The target was a lipoprotein from Bacteroidota, possibly a single domain of the full protein.

Target sequence: MNNINKTIMFFLSFVLFSCNENLSLNEKDVIKYDYLKPFLISNKTDFEGKHNIDTEDFEFSYEVVNTKRVLNEIDEKAKRESWHKRNLNTNTISYSKEIEIFKSELSLVVVNIKILENDNRIYFEIK

Its binding site lay mostly on strands. One part combined the nonpolar Leu108 and Val110 with His84, Arg86, Ser96, Glu98 and Lys127. The other was an acidic stretch running from a loop (Ile53, Asp54, Thr55) into a strand (Glu56, Asp57).

The starting design was a three-helix minibinder of 84 residues: SSAEEIADGKYAILEEIHLFRKALRRRKRRARRRGDSEREEIITRIMEALDDFADRFRERWESADREERERIFEETERIIEQLQ

The two are predicted to dock like this:
């Protein structure tokens, strides 16, 4: 029996339980989700993303030149794709859509956009 | 305005149900990892009941007029609060 393989599997298990379960994601990992297209605009830089495997929470952010213009572009695209907009507070806009993911079964996707004063980075939380 | 406020209510309810379901799914995975099959089964039944509850909410909402939707919203919020 290969003790090295058992040790590696034990260590990986320990790391998953002992460390934060967040995985770093790049844009190519996110663009696969067609329903997120309205939130992934063309003129962006420094994309950062993470996915918590345990909670299934998904976050990403990116930099833009003009935050107000990009937020308007996102709003126009989201409305075109029938997302329901809610202004949760002065710093958070929420978009919701029921998406058929599996054979006649609807799943709710919620995208929260966080707006920070004097920041050129837009933050997204996918719940 | 009034139509927008009513739609806000629908999606607020659906989001609460969605988040509760996610929390249950996480607890189910932890129970499975611990080998606690009794807890896993209980959570599964709760998730099935929650799915049925959401389906009935959607059906009632779709068939309701404005006044009835307000009553459905208030009733459903009370139920969700009691479940948590």
């Amino acid at each position: 029996m290969n003790n090295i393989n058992k040790t590696i599997m034990f260590f990986l298990s320990f790391v998953l339980f002992s460390c934060n379960e967040n995985l770093s994601l790049n844009e190519k990992d996110v663009i696969k989700y067609d329903y997120l297209k309205p939130f992934l605009i063309s003129n962006k830089t420094d994309f950062e993303g993470k996915h918590n495997i345990d909670t299934e929470d998904f976050e990403f952010s990116y930099e833009v030149v003009n935050t107000k213009r990009v937020l308007n572009e996102i709003d126009e695209k989201a409305k075109r794709e029938s997302w329901h907009k809610r202004n949760l507070n002065t710093n958070t806009i929420s978009y919701s859509k029921e998406i058929e993911i599996f054979k006649s079964e609807l799943s709710l996707v919620v995208v929260n956009i966080k707006i920070l004063e004097n920041d050129n980075r837009i933050y997204f939380e996918i719940k | 305005s009034s139509a927008e406020e009513i739609a806000d209510g629908k999606y607020a309810i659906l989001e609460e149900i969605h988040l509760f379901r996610k929390a249950l799914r996480r607890r189910k995975r932890r129970a499975r990892r611990r080998g606690d099959s009794e807890r896993e089964e209980i959570i599964t039944r709760i998730m099935e009941a929650l799915d049925d509850f959401a389906d009935r909410f959607r059906e009632r909402w779709e068939s309701a007029d404005r006044e009835e939707r307000e009553r459905i919203f208030e009733e459903t919020e009370r139920i969700i609060e009691q479940l948590q």

The binder met the site mainly through helix 1, presenting mixed polar and nonpolar side chains early in the helix and basic ones toward its end. Each mutant was built on, and compared with, the best design so far, termed the incumbent. All structures and binding outcomes were computed predictions, and none was measured experimentally. Residues below are the binder's unless assigned to the target.

## Mutant 1

The mutations p.Lys10Tyr/p.Ile79Val replaced a helix 1 lysine that grazed target Glu98 and a helix 3 isoleucine with no persistent target contact. The pair was predicted to improve binding and became the incumbent. Tyr10 hydrogen-bonded to target Glu98, while Val79 stayed off the interface. Leu14 also gained packing against target Leu108, and Arg29 a hydrogen bond to the target's Ile53 backbone. Tyr10 was the likelier contributor, although neither mutation was tested alone.

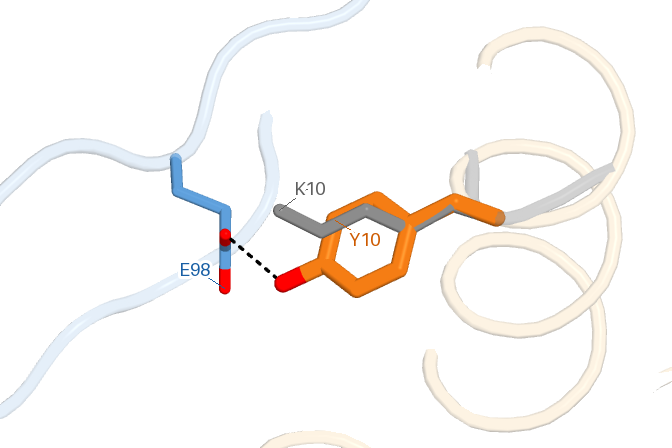
p.Lys10Tyr near target Glu98, with the old side chain in gray, the new one in orange and the target's residues in blue. The close-ups each come from a single predicted structure, whose polar contacts are dashed; the discussion ignores those that don't recur across predictions.

## Mutant 2

In helix 3, p.Glu68Gln neutralized a residue that did not engage the target. It was predicted to be tolerated, and the incumbent was retained. Gln68 likewise made no lasting contact. The links from Arg26 to target Asp54 and from Arg29 to target Ile53 disappeared without evident cost.

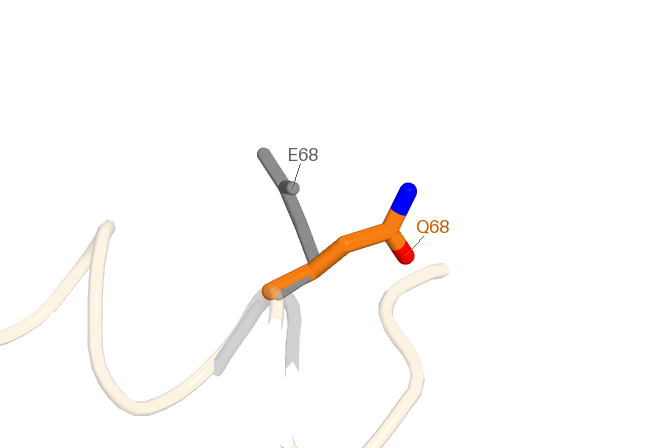
p.Glu68Gln, with no target residue close enough to draw.

## Mutant 3

Of the residues changed by p.Arg29Ser/p.Ile43Leu, Ile43 in helix 2 lay off the interface. Arg29 hydrogen-bonded to the target backbone at Ile53 and Asp54, and packed and formed a salt bridge with target Glu56. The mutant ranked lower and was discarded. Ser29 only brushed target Asp54, Leu43 made no steady contact, the binder shifted, and Arg26 lost its salt bridge. Serine probably lacked the reach and charge to hold the acidic loop, though its effect was not isolated.

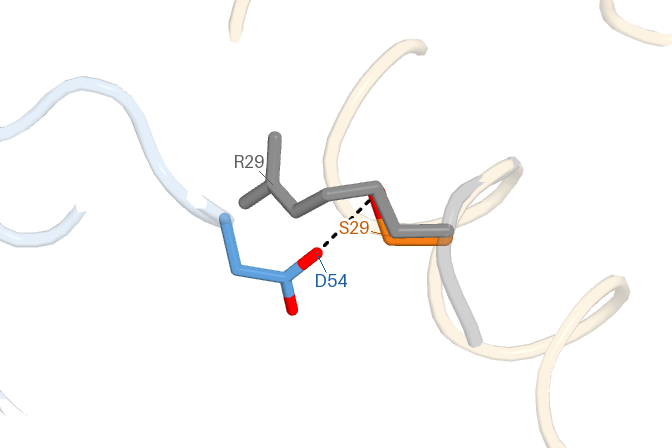
p.Arg29Ser beside target Asp54.

## Mutant 4

The mutation p.Ala12Ile enlarged a helix 1 residue that scarcely reached target Arg86. It was predicted to stabilize the complex and was carried forward. Ile12 packed against that arginine, suggesting that the larger nonpolar side chain filled space that alanine had left open.

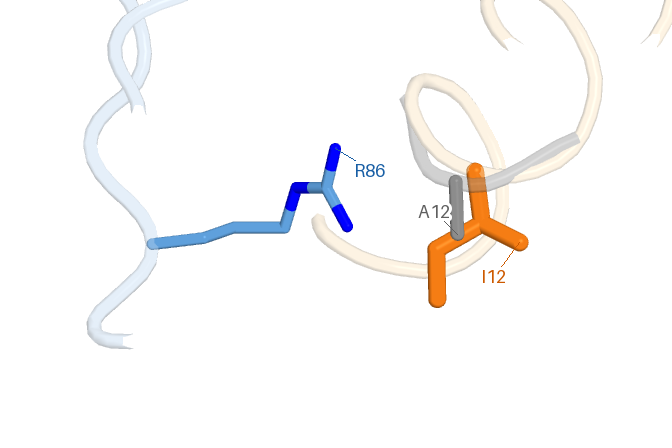
p.Ala12Ile beside target Arg86.

## Mutant 5

His18, replaced in p.His18Phe, packed against target Leu108 and Lys127 and hydrogen-bonded to the backbone of the latter. The mutation was predicted to impair binding and was dropped. Phe18 rested on target Ser107 and Leu108, but both it and Leu19 lost touch with target Lys127. A phenyl ring cannot reproduce histidine's hydrogen bond, and packing apparently did not compensate.

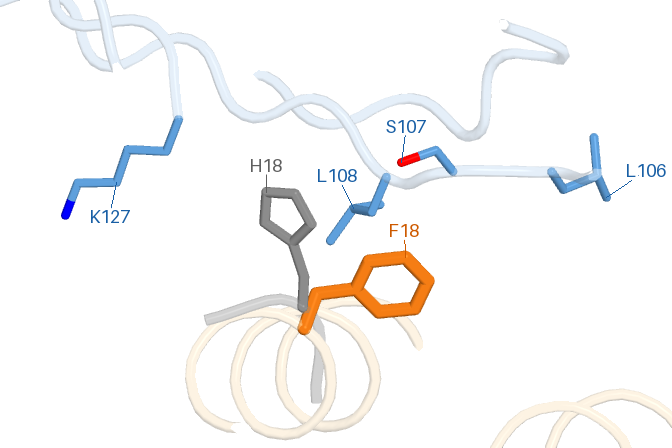
p.His18Phe among target Leu106, Ser107, Leu108 and Lys127.

## Mutant 6

The mutation p.Tyr11His altered a helix 1 ring that lay across target His84, Ser96 and Leu108. This mutant ranked far lower and was rejected. His11 still packed on target His84 and hydrogen-bonded to target Ser96, but no longer reached target Leu108. The position seemed to need a large ring covering nonpolar surface more than a new polar contact.

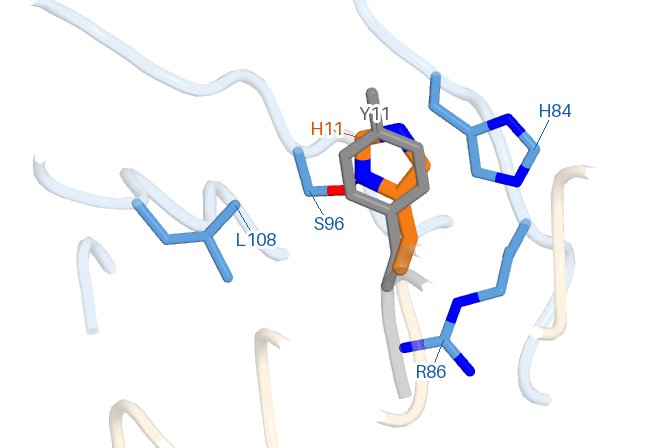
p.Tyr11His with target His84, Arg86, Ser96 and Leu108.

## Mutant 7

In p.Ile12Asp/p.Leu14His, polar residues replaced Ile12, which packed on target Arg86, and Leu14, which packed on target Glu98 and Leu108. The combination was predicted to be severely damaging and was not kept. The binder could not be placed reliably, so no new contacts could be assigned. Loss of nonpolar packing was a plausible cause, but either mutation could have been responsible.

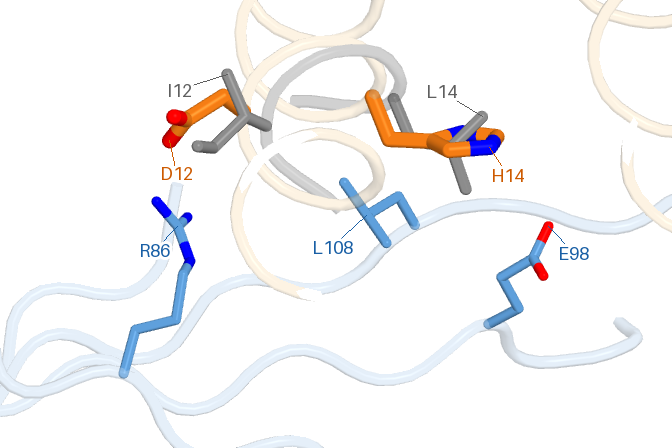
p.Ile12Asp/p.Leu14His, superimposed on the earlier pose, with target Arg86, Glu98 and Leu108.

## Mutant 8

Early in helix 1, p.Ala7Leu lengthened a side chain in marginal contact with target His84. The ranking was essentially unchanged, and the incumbent stood. Leu7 did pack on that histidine, but extra contact at this edge of the interface appeared to add little.

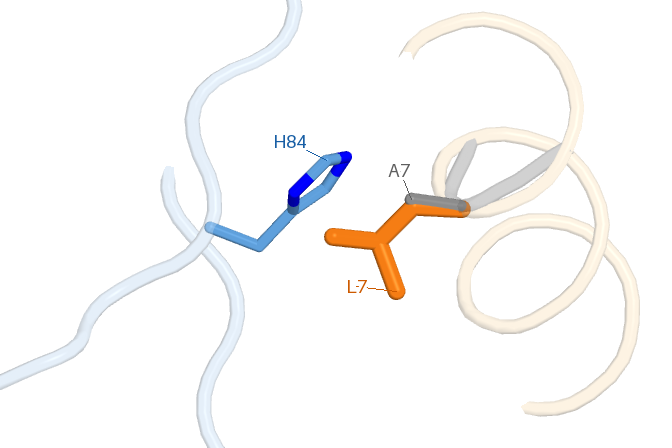
p.Ala7Leu beside target His84.

## Mutant 9

The mutation p.Arg30His removed a helix 1 arginine that formed a salt bridge with target Asp54. It was predicted to be advantageous, and the mutant became the incumbent. His30 made no sustained target contact, so the contacts did not explain the gain. With Arg26 already paired to the same aspartate, Arg30 may have been redundant.

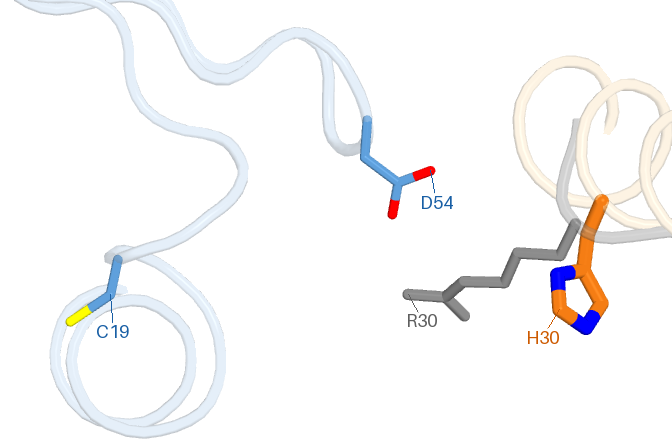
p.Arg30His with target Cys19 and Asp54.

## Mutant 10

The mutations p.Ala64Gly/p.Glu70Val changed a loop residue and a helix 3 residue, neither in regular contact with the target. They were predicted to be neutral together and were not adopted. Both replacements also stayed clear of the target, consistent with that result.

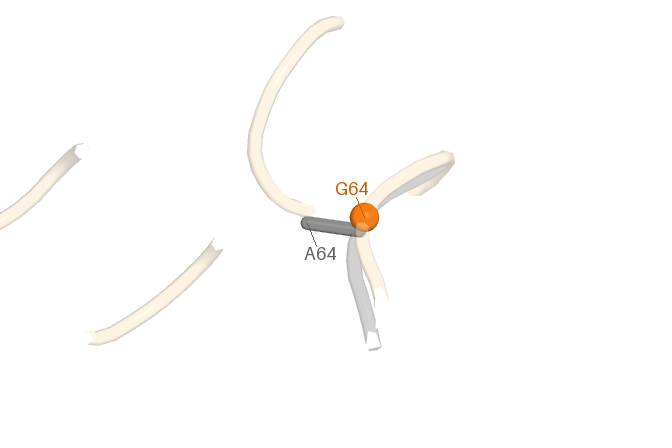
p.Ala64Gly, with no target residue within drawing distance.

## Mutant 11

In helix 1, p.Leu19Arg/p.Arg33Met replaced Leu19, which packed on target Lys127, and Arg33, which by then formed a salt bridge with target Asp54. The pair was predicted to destabilize the complex and was set aside. Neither new residue held a target contact, and Lys22 stopped packing on target Glu56. Arg19 may have been repelled by the target lysine, and methionine cannot form a salt bridge, but the two effects were not separated.

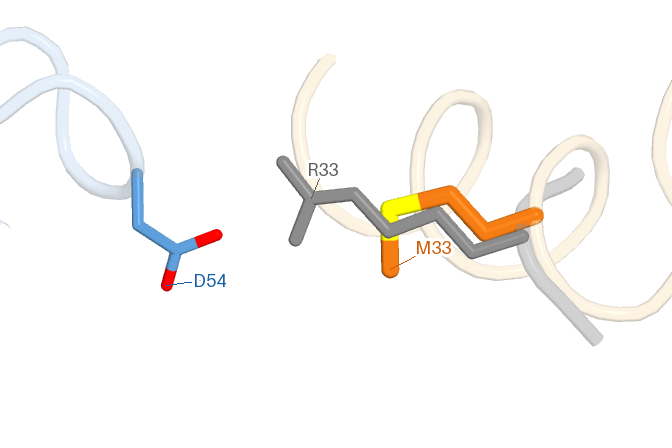
p.Arg33Met near target Asp54.

## Mutant 12

The mutations p.Glu16Pro/p.Arg45Glu affected helices 1 and 2, at positions without steady target contacts. The mutant was predicted to impair binding greatly and was discarded. Neither new residue engaged the target. His18 gained a hydrogen bond to the target's Leu108 backbone, but Leu14 lost its packing on that residue, as did Lys22 on target Glu56. Proline, which lacks a backbone amide hydrogen, may have distorted the binding helix.

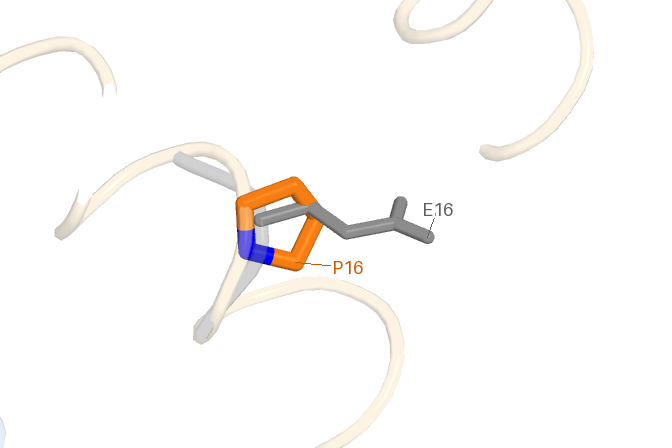
p.Glu16Pro, with no target residue near enough to show.

## Mutant 13

On its own, p.Arg45Glu reversed the charge of the same noncontacting helix 2 residue. It was predicted to be tolerated, leaving the incumbent in place. Glu45 again stayed off the interface, and the comparison implicated Pro16 in the preceding mutant's decline.

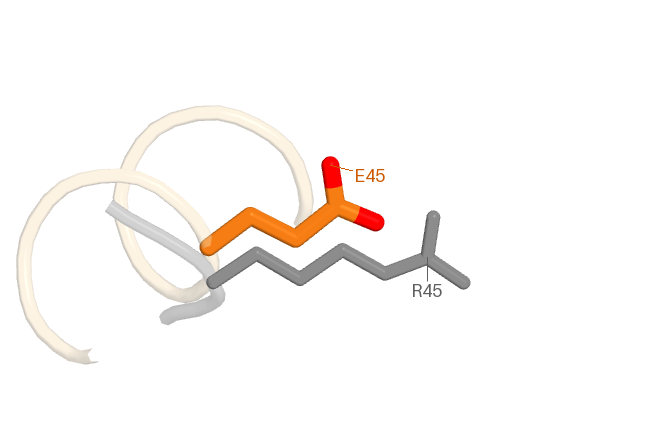
p.Arg45Glu, with no target residue in range.

## Mutant 14

The mutation p.Tyr10Phe removed the hydroxyl from a residue that both packed against and hydrogen-bonded to target Glu98. It ranked lower, so tyrosine was kept. Phe10 made only glancing contact with the glutamate. The hydroxyl therefore appeared to anchor the ring, supporting a role for Tyr10 in the first mutant's gain.

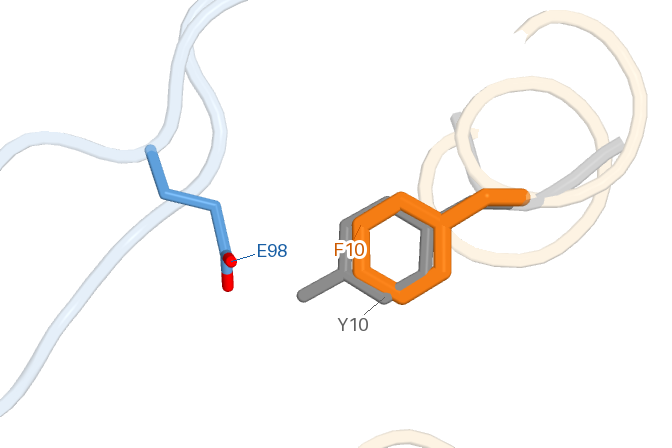
p.Tyr10Phe beside target Glu98.

## Mutant 15

In p.Leu19Met/p.Arg29Tyr, the residues replaced were the leucine lying against target Lys127 and the arginine bonded to target Ile53, Asp54 and Glu56. The pair was predicted to be highly damaging and was rejected. Met19 preserved the packing, whereas Tyr29 held no target contact and Arg26 lost its salt bridge to target Asp54. As with serine, the missing arginine was the likelier cause, although position 29 was never mutated alone.

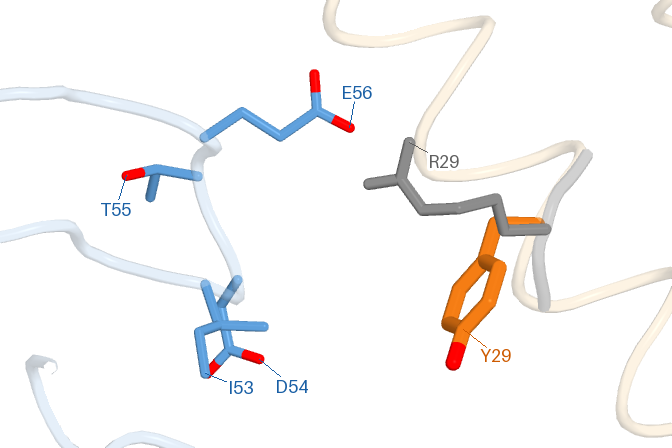
p.Arg29Tyr facing target Ile53, Asp54, Thr55 and Glu56.

## Mutant 16

The mutations p.Leu14Trp/p.Glu15Tyr placed two aromatic residues in helix 1. Leu14 had packed on target Glu98 and Leu108, while Glu15 had packed on target Val110 and formed salt bridges with target Arg86 and Lys127. The mutant ranked far lower and was not kept. No dependable binding arrangement emerged. Crowding by the rings, loss of the negative charge, or both could have accounted for this.

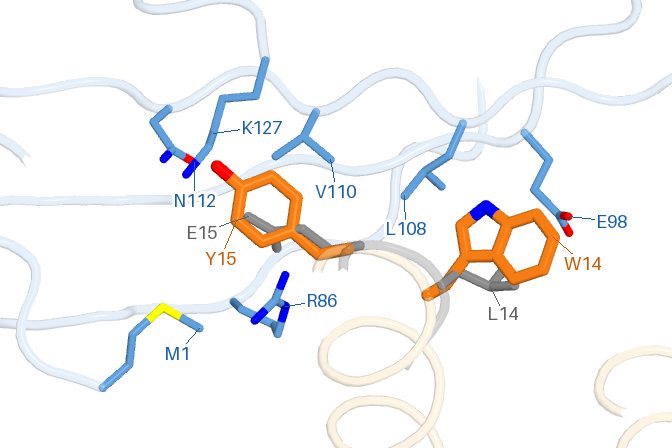
p.Leu14Trp/p.Glu15Tyr, superimposed on the earlier pose, with target Arg86, Glu98, Leu108, Val110 and Lys127 among the residues drawn.

## Final design and interface preferences

The best design overall was mutant 9, carrying p.Lys10Tyr/p.Ala12Ile/p.Arg30His/p.Ile79Val. It ranked far higher than the starting design, and its interface was predicted with confidence.

Final sequence: SSAEEIADGYYIILEEIHLFRKALRRRKRHARRRGDSEREEIITRIMEALDDFADRFRERWESADREERERIFEETERVIEQLQ

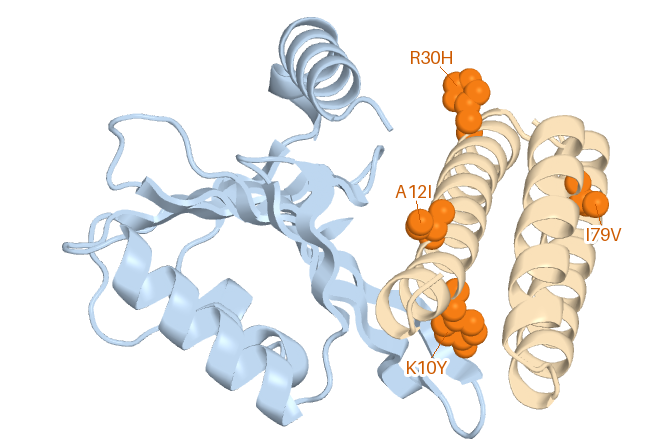
The final complex, with the target in pale blue, the binder in pale orange and side chains differing from the start as orange spheres.

Against the target's strands, the predictions favored an intact helix 1 with a large ring at position 11 (tyrosine) and nonpolar side chains at 12 (isoleucine) and, less certainly, 14 and 19 (leucine). They also favored hydrogen-bonding rings: Tyr10 for target Glu98 and His18 for the target's Lys127 backbone. Glu15 complemented target Arg86 and Lys127, while Asp8 and Arg58, never mutated, contacted target His84 and Glu98, respectively.

Against the target's acidic stretch, the predictions favored long, basic side chains, particularly Arg29, accompanied by Lys22, Arg25, Arg26 and Arg33. Not every salt bridge helped, since histidine was preferred to arginine at position 30.

The predictions disfavored phenylalanine at 10 or 18, histidine at 11, proline within the binding helix, and the paired mutations that removed Arg29, made 12 and 14 polar, crowded 14 and 15 with rings, or gave up Leu19 and Arg33. Mutations confined to residues outside helix 1 and away from the target made little predicted difference.